Student: The target is a GEVED domain-containing protein from Leptospira: ADTTSRGGQGMVKPRHYITSVKLSNVKNDSGNDCGYKDNSYLHPTVYLGATYNMVLSSEGSPSNPPKAHRWRVWIDFNRDGSFDSSEMVIQDSINDTLGGTLQKSIQIPITALTGDTKMRVSMKAVEGNEGYPRFDESFVEGEVEDYSITIKNLSF

The starting minibinder is: MKEEKMILRDEGVYFLARLIEKDGKWYLTLQPMNNPEEYDSISELSPDSKEPGTKSIKFDSKEEAKAFMKKHGLEEATLEEVKKALGIQ

Tutor: Every structure and change in binding here comes from computer prediction, with nothing measured at the bench.

Student: The first design is F15->Y/N34->V/K55->L. The binder's F15 rests against target Y47 and L154, its N34 hydrogen-bonds to the backbone of target T51 and touches Y52, and its K55 lies against L154. What happens?

Tutor: It comes out far behind the start in the prediction, with no reliable placement on the target. Valine cannot make a side-chain hydrogen bond, and tyrosine brings a hydroxyl to a greasy contact, so either might contribute.

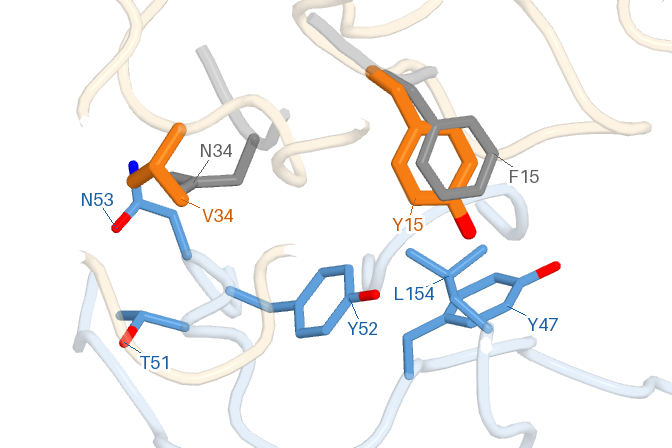
N34->V and F15->Y, overlaid on the earlier pose near target Y47, T51, Y52 and L154, with old side chains gray, new ones orange and target residues blue. Throughout, dashed lines are the polar contacts of just the one model drawn; the text counts only contacts that most of the models share.

Student: What about L30->E/P52->S/A85->I? L30, on the third strand, contacts target L154. P52 grazes target G49 and Q107, and A85 has no consistent partner.

Tutor: Computed binding goes down sharply, and the docking is uncertain. A charged glutamate beside the target's leucine is a plausible cause, though it isn't tested alone.

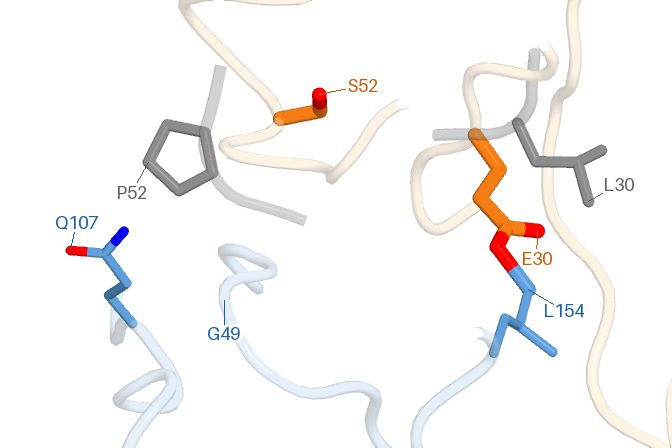
L30->E and P52->S, with target G49, Q107 and L154.

Student: Next is E11->R/F15->M. E11 sits in a loop that brushes target N25, and F15 meets target Y47 and L154.

Tutor: The pair is predicted to destabilize the complex severely, leaving no trustworthy arrangement. Methionine is hydrophobic but lacks a flat ring, which may matter here, as may the charge reversal.

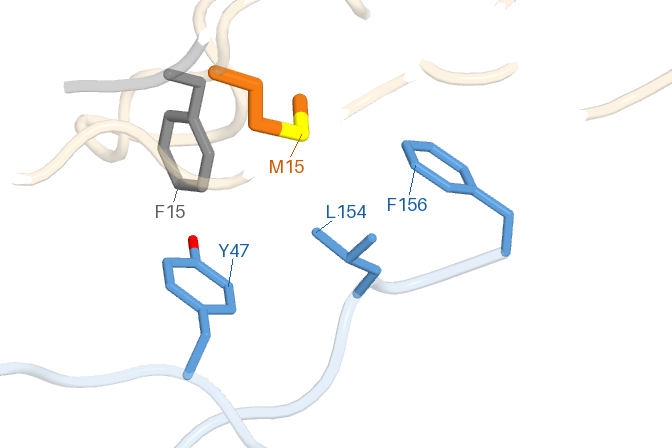
F15->M, with target Y47, L154 and F156.

Student: And V13->W/G53->A/F68->W? V13, on the second strand, touches target N25, T45 and Y47. G53 skims target L48, G49, A50 and L154, while F68, on the second helix, meets target F156.

Tutor: This falls far behind in the prediction, without a dependable binding position. Every mutation adds bulk near the target, so crowding is a reasonable guess.

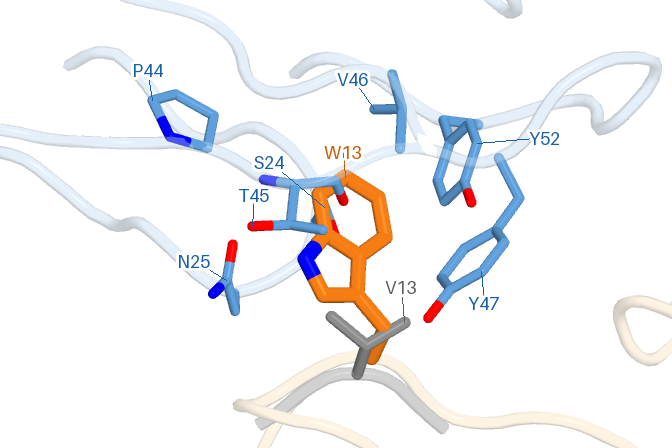
V13->W, overlaid on the earlier pose near target N25, T45, Y47 and Y52.

Student: How does E11->I/L86->I fare? E11 only brushes target N25, and L86, on the third helix, lightly meets target K22 and S24.

Tutor: Computed binding drops steeply, and no clear complex emerges. Such faint original contacts don't explain so large a loss.

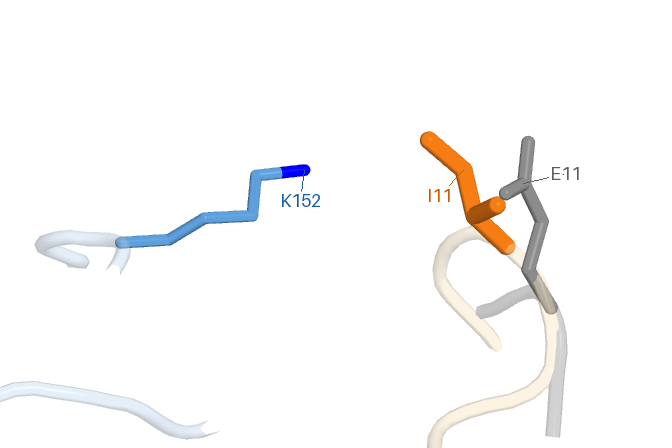
E11->I, with target K152.

Student: Then comes G12->T/P52->Y. Both are loop positions, with G12 just reaching target N25 and P52 just reaching target G49 and Q107.

Tutor: It lands far behind in the prediction, and its placement is doubtful. Glycine permits unusual backbone angles and proline restricts them, so replacing them might reshape the loops.

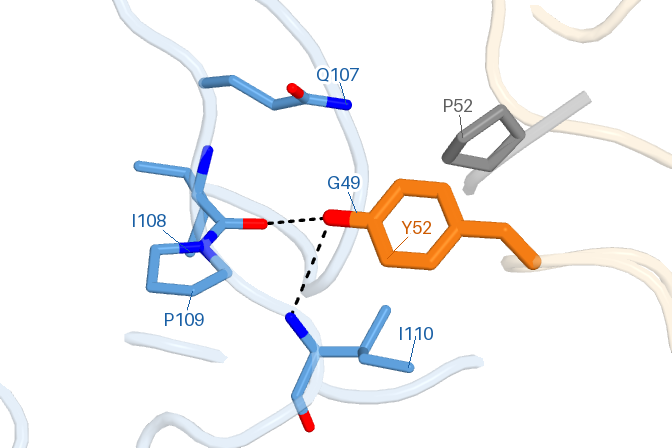
P52->Y, with target G49, Q107 and I110.

Student: What of K55->R/I57->A, on the fourth strand? K55 lies against target L154, and I57 against target F156.

Tutor: These mutations are predicted to destabilize the complex greatly, with no settled orientation. Arginine keeps the charge, while alanine removes much of the surface available to the target's phenylalanine. That makes alanine the likelier suspect, though only by inference.

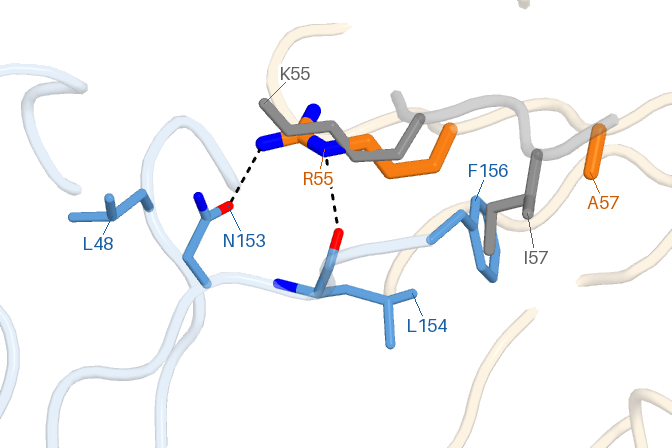
K55->R and I57->A, with target L154 and F156.

Student: Now E11->L/F68->Y/A85->G. E11 grazes target N25, F68 contacts target F156, and A85 has no regular contact.

Tutor: Computed binding goes down, less drastically, though the docking is again unreliable. The added hydroxyl may suit the hydrophobic contact poorly, or glycine may loosen the third helix. The starting design remains the incumbent.

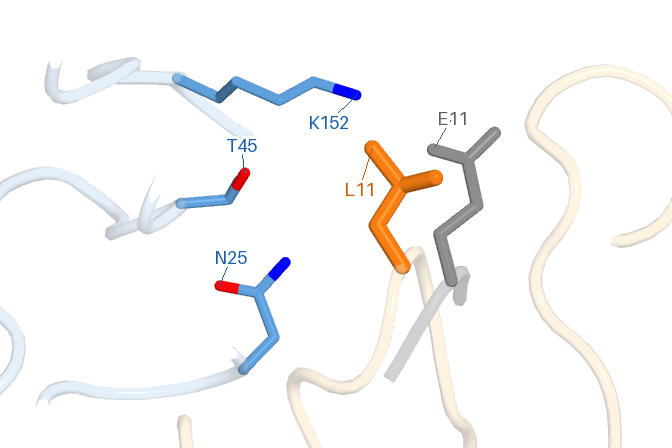
E11->L, with target N25, T45 and K152.

Student: What about V13->S/L86->F? V13 touches target N25, T45 and Y47, and L86 has a glancing contact with target K22 and S24.

Tutor: It comes out far ahead in the prediction and becomes the incumbent. The binder shifts, with S13 nestling against target Y47 and Y52 and hydrogen-bonding to Y52, while F86 lies against target T51. The binder's E11 gains a hydrogen bond to target N25, and its P52 reaches target I110. Its N34 leaves target Y52 and gains a bond to T51.

A small hydroxyl side chain plausibly suits the tyrosines, offering a polar partner without crowding, while the larger ring may help hold the target's strand. Neither mutation can take the credit alone.

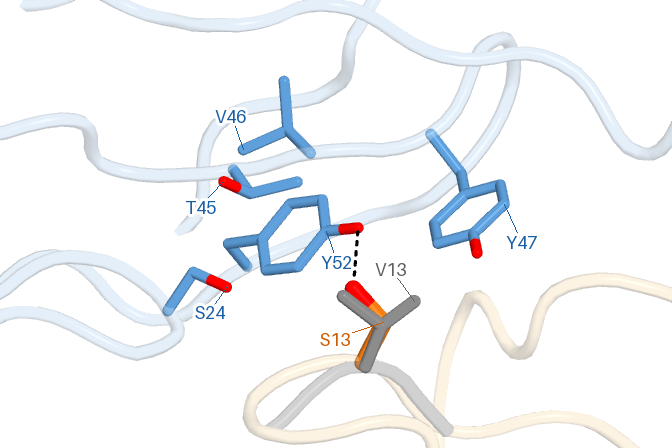
V13->S, with the old binder overlaid on the new pose near target T45, Y47 and Y52.

Student: From that incumbent, how about D10->F/G12->L? D10, on the first strand, touches and hydrogen-bonds to target Y47. G12 skims target S24, N25 and Y52.

Tutor: The pair is predicted to destabilize the complex. F10 reaches target Y47, L154 and F156, and L12 presses against target S24 and N25, but the binder moves. Its S13 trades the Y47 contact and Y52 bond for a bond to the backbone of target T51, and its E11 loses the bond to target N25. The extra bulk seems to displace a better arrangement.

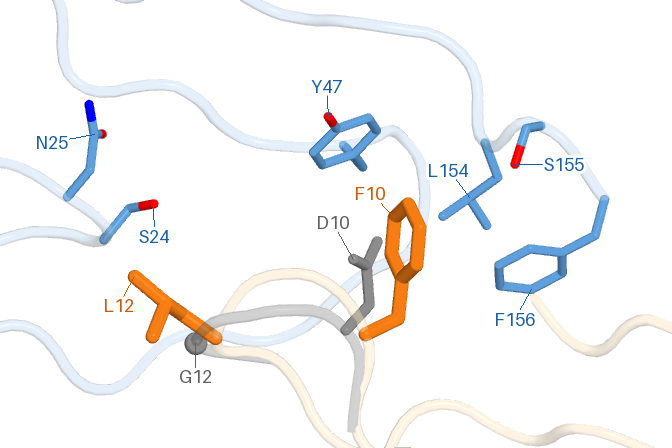
D10->F and G12->L, with the old binder overlaid on the new pose near target S24, N25, Y47, L154 and F156.

Student: Next is M33->H/N34->Y/P52->W, all in loops. M33 grazes target A50 and T51, N34 hydrogen-bonds to target T51 and Q107, and P52 rests against target I110.

Tutor: Computed binding goes down. H33 bonds to target Q107, W52 keeps the I110 contact, and the binder's third helix picks up target Y52 and N53. But Y34 hardly reaches target T51 and makes neither of the asparagine's bonds, which the gains may fail to repay.

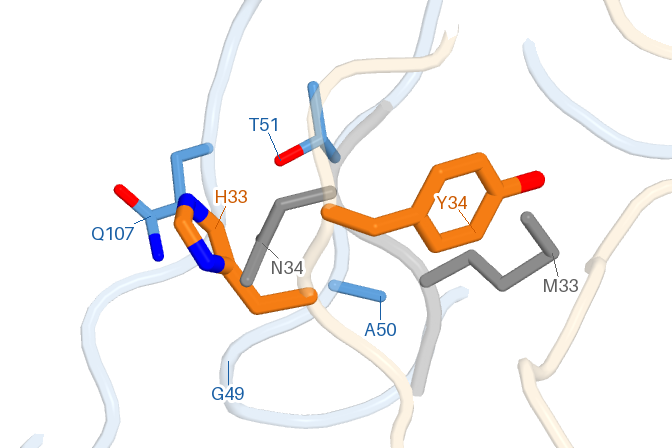
N34->Y and M33->H, with target A50, T51 and Q107.

Student: And D10->T/E11->G/F68->L? D10 hydrogen-bonds to target Y47, E11 hydrogen-bonds to target N25, and F68 contacts target F156.

Tutor: This is predicted to stabilize the complex, and it becomes the incumbent. Both hydrogen bonds go, though T10 still touches target Y47 and G11 stays near N25. L68 keeps its contact with target F156, and the binder's L30, K55 and L74 now join it. Perhaps leucine lets that ring settle deeper, or shedding acidic side chains lowers the cost of displacing water. The design doesn't separate these effects.

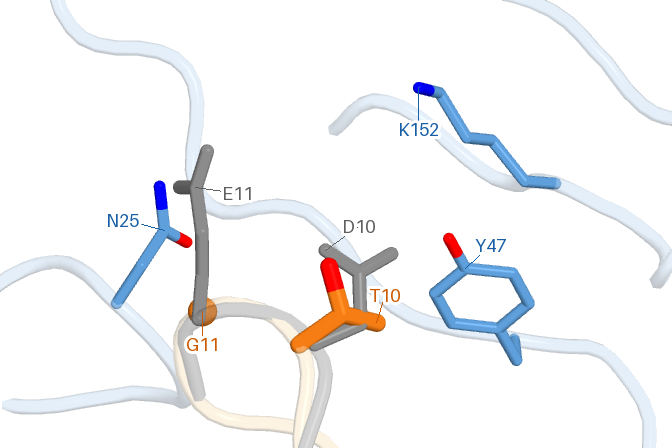
D10->T and E11->G, with target N25, Y47 and K152.

Student: What does I7->L/I57->Y/H72->Y do? I7 has no lasting target contact, while I57 and H72 both border target F156.

Tutor: It trails far behind in the prediction, with no credible docking. The larger tyrosines may overfill the pocket around that phenylalanine. With the earlier alanine design, this hints that binder position 57 needs a medium-sized side chain.

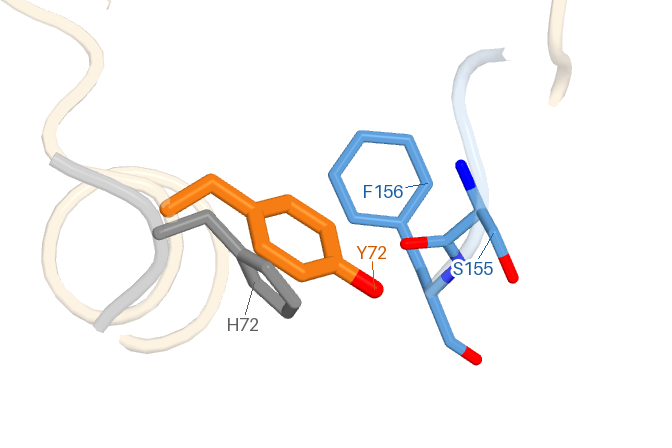
H72->Y, overlaid on the earlier pose near target S155 and F156.

Student: How about T10->K/M33->V/F86->L? T10 touches target Y47, M33 makes a backbone-to-backbone hydrogen bond with target T51, and F86 lies against T51 too.

Tutor: Down goes computed binding. K10 only grazes target Y47, V33 has no stable contact, and L86 meets target Y52 instead. The binder's N34 also loses its bond to target Q107. The hold around T51 appears to loosen, and since the lost bond at position 33 used the backbone, valine may act through loop shape.

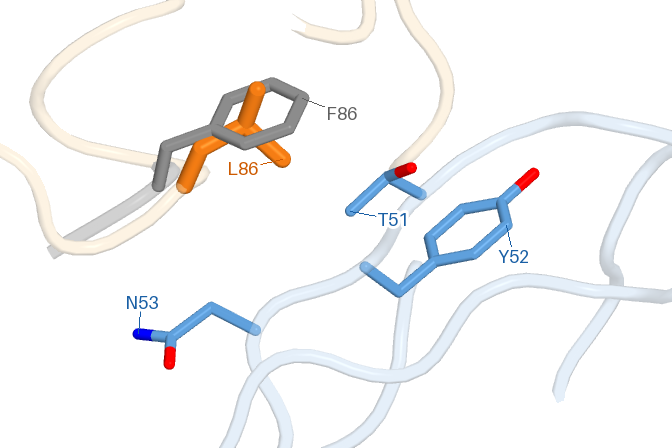
F86->L, with target T51, Y52 and N53.

Student: Then T10->V/L68->A/G87->A? T10 contacts target Y47, L68 contacts target F156, and G87 skims target N53 and Q103.

Tutor: The design comes out behind in the prediction. Each new residue keeps its predecessor's partners, and the binder's P32 gains target G49. However, its P52 loses target I110 and its K55 loses target F156. Alanine may be too small to support that pocket as leucine does.

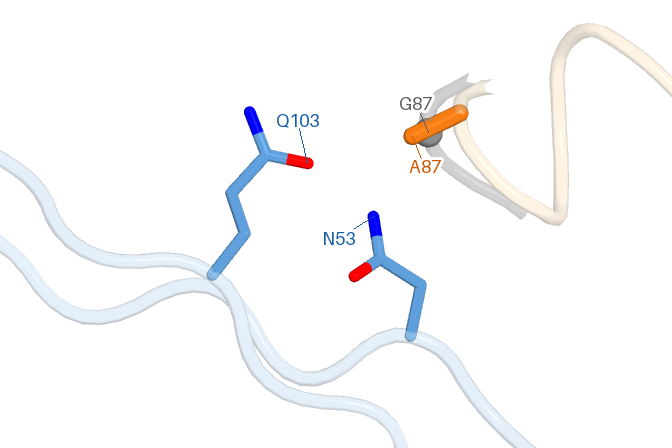
G87->A, with target N53 and Q103.

Student: What about F15->K/P32->L/N34->K? F15 meets target Y47 and L154, P32 rests against target A50, and N34 bonds to target T51 and Q107.

Tutor: The set is predicted to destabilize the complex heavily, and no placement is convincing. Lysine puts a charge into the hydrophobic contact at position 15 and probably cannot reproduce asparagine's short-range bonds at 34. Losing the proline could also matter.

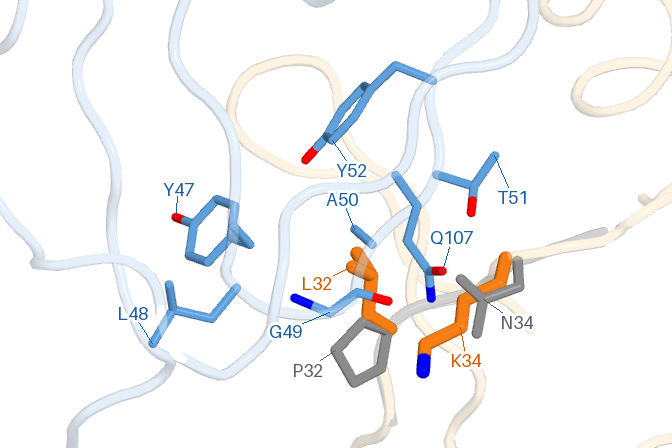
N34->K and P32->L, overlaid on the earlier pose near target A50, T51 and Q107.

Student: And G11->E/G12->D/L68->F? G11 brushes target N25, G12 brushes target S24, N25 and Y52, and L68 touches target F156.

Tutor: Computed binding falls a long way. D12 forms a salt bridge with target K152, F68 still meets F156, and E11 finds no steady partner. The binder shifts: its P32 reaches target Y47 and L154 and its N34 reaches Y52, but its T10 loses Y47 and its S13 loses Y52. The salt bridge may draw the loop out of position. Since an earlier incumbent carried E11 and F68, the aspartate is the leading suspect, though it isn't isolated.

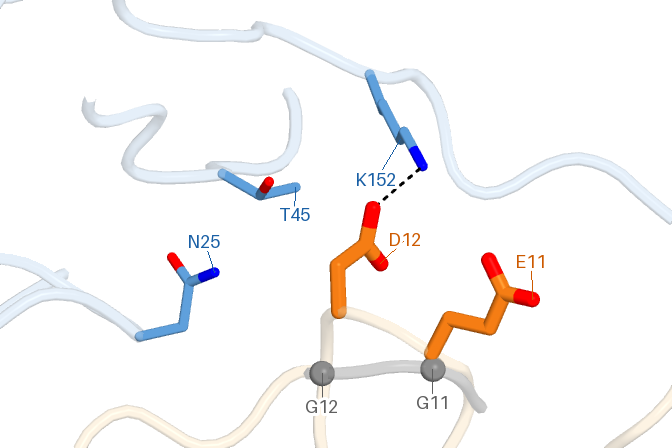
G12->D and G11->E, with the old binder overlaid on the new pose near target N25, T45 and K152.

Student: Which design is best overall?

Tutor: The incumbent carrying D10->T/E11->G/V13->S/F68->L/L86->F comes out far ahead of the start in the prediction, with a confidently modelled interface: MKEEKMILRTGGSYFLARLIEKDGKWYLTLQPMNNPEEYDSISELSPDSKEPGTKSIKFDSKEEAKALMKKHGLEEATLEEVKKAFGIQ

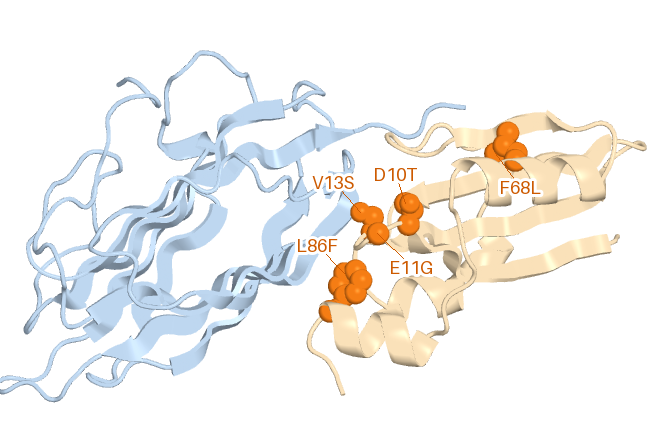
The final complex, with the target pale blue, the binder pale orange and side chains that differ from the start as orange spheres.

Student: So what does this target want from a binder?

Tutor: The predictions favor a close hydrophobic fit around target L154 and F156. The binder's F15 and L30 cover L154, while its L30, K55, I57, L68, H72 and L74 surround F156, with medium-sized side chains apparently suiting positions 57 and 68.

Target Y47 and Y52 seem to prefer compact neighbors, with threonine at binder position 10 and a hydrogen-bonding serine at 13, linked by glycines. Target T51 takes hydrogen bonds from the binder's M33 backbone and from N34, which also bonds to target Q107, plus contact with the ring of F86. The binder's P32 and P52 rest against target A50 and I110, respectively.

The predictions argue against charge at binder positions 15 and 30, bulk at 12 and 13, replacing N34, and overfilling or hollowing out the pocket for target F156. They also disfavor new contacts gained at the expense of the bond from S13 to target Y52. Because the mutations always come in groups, each of these preferences remains an inference.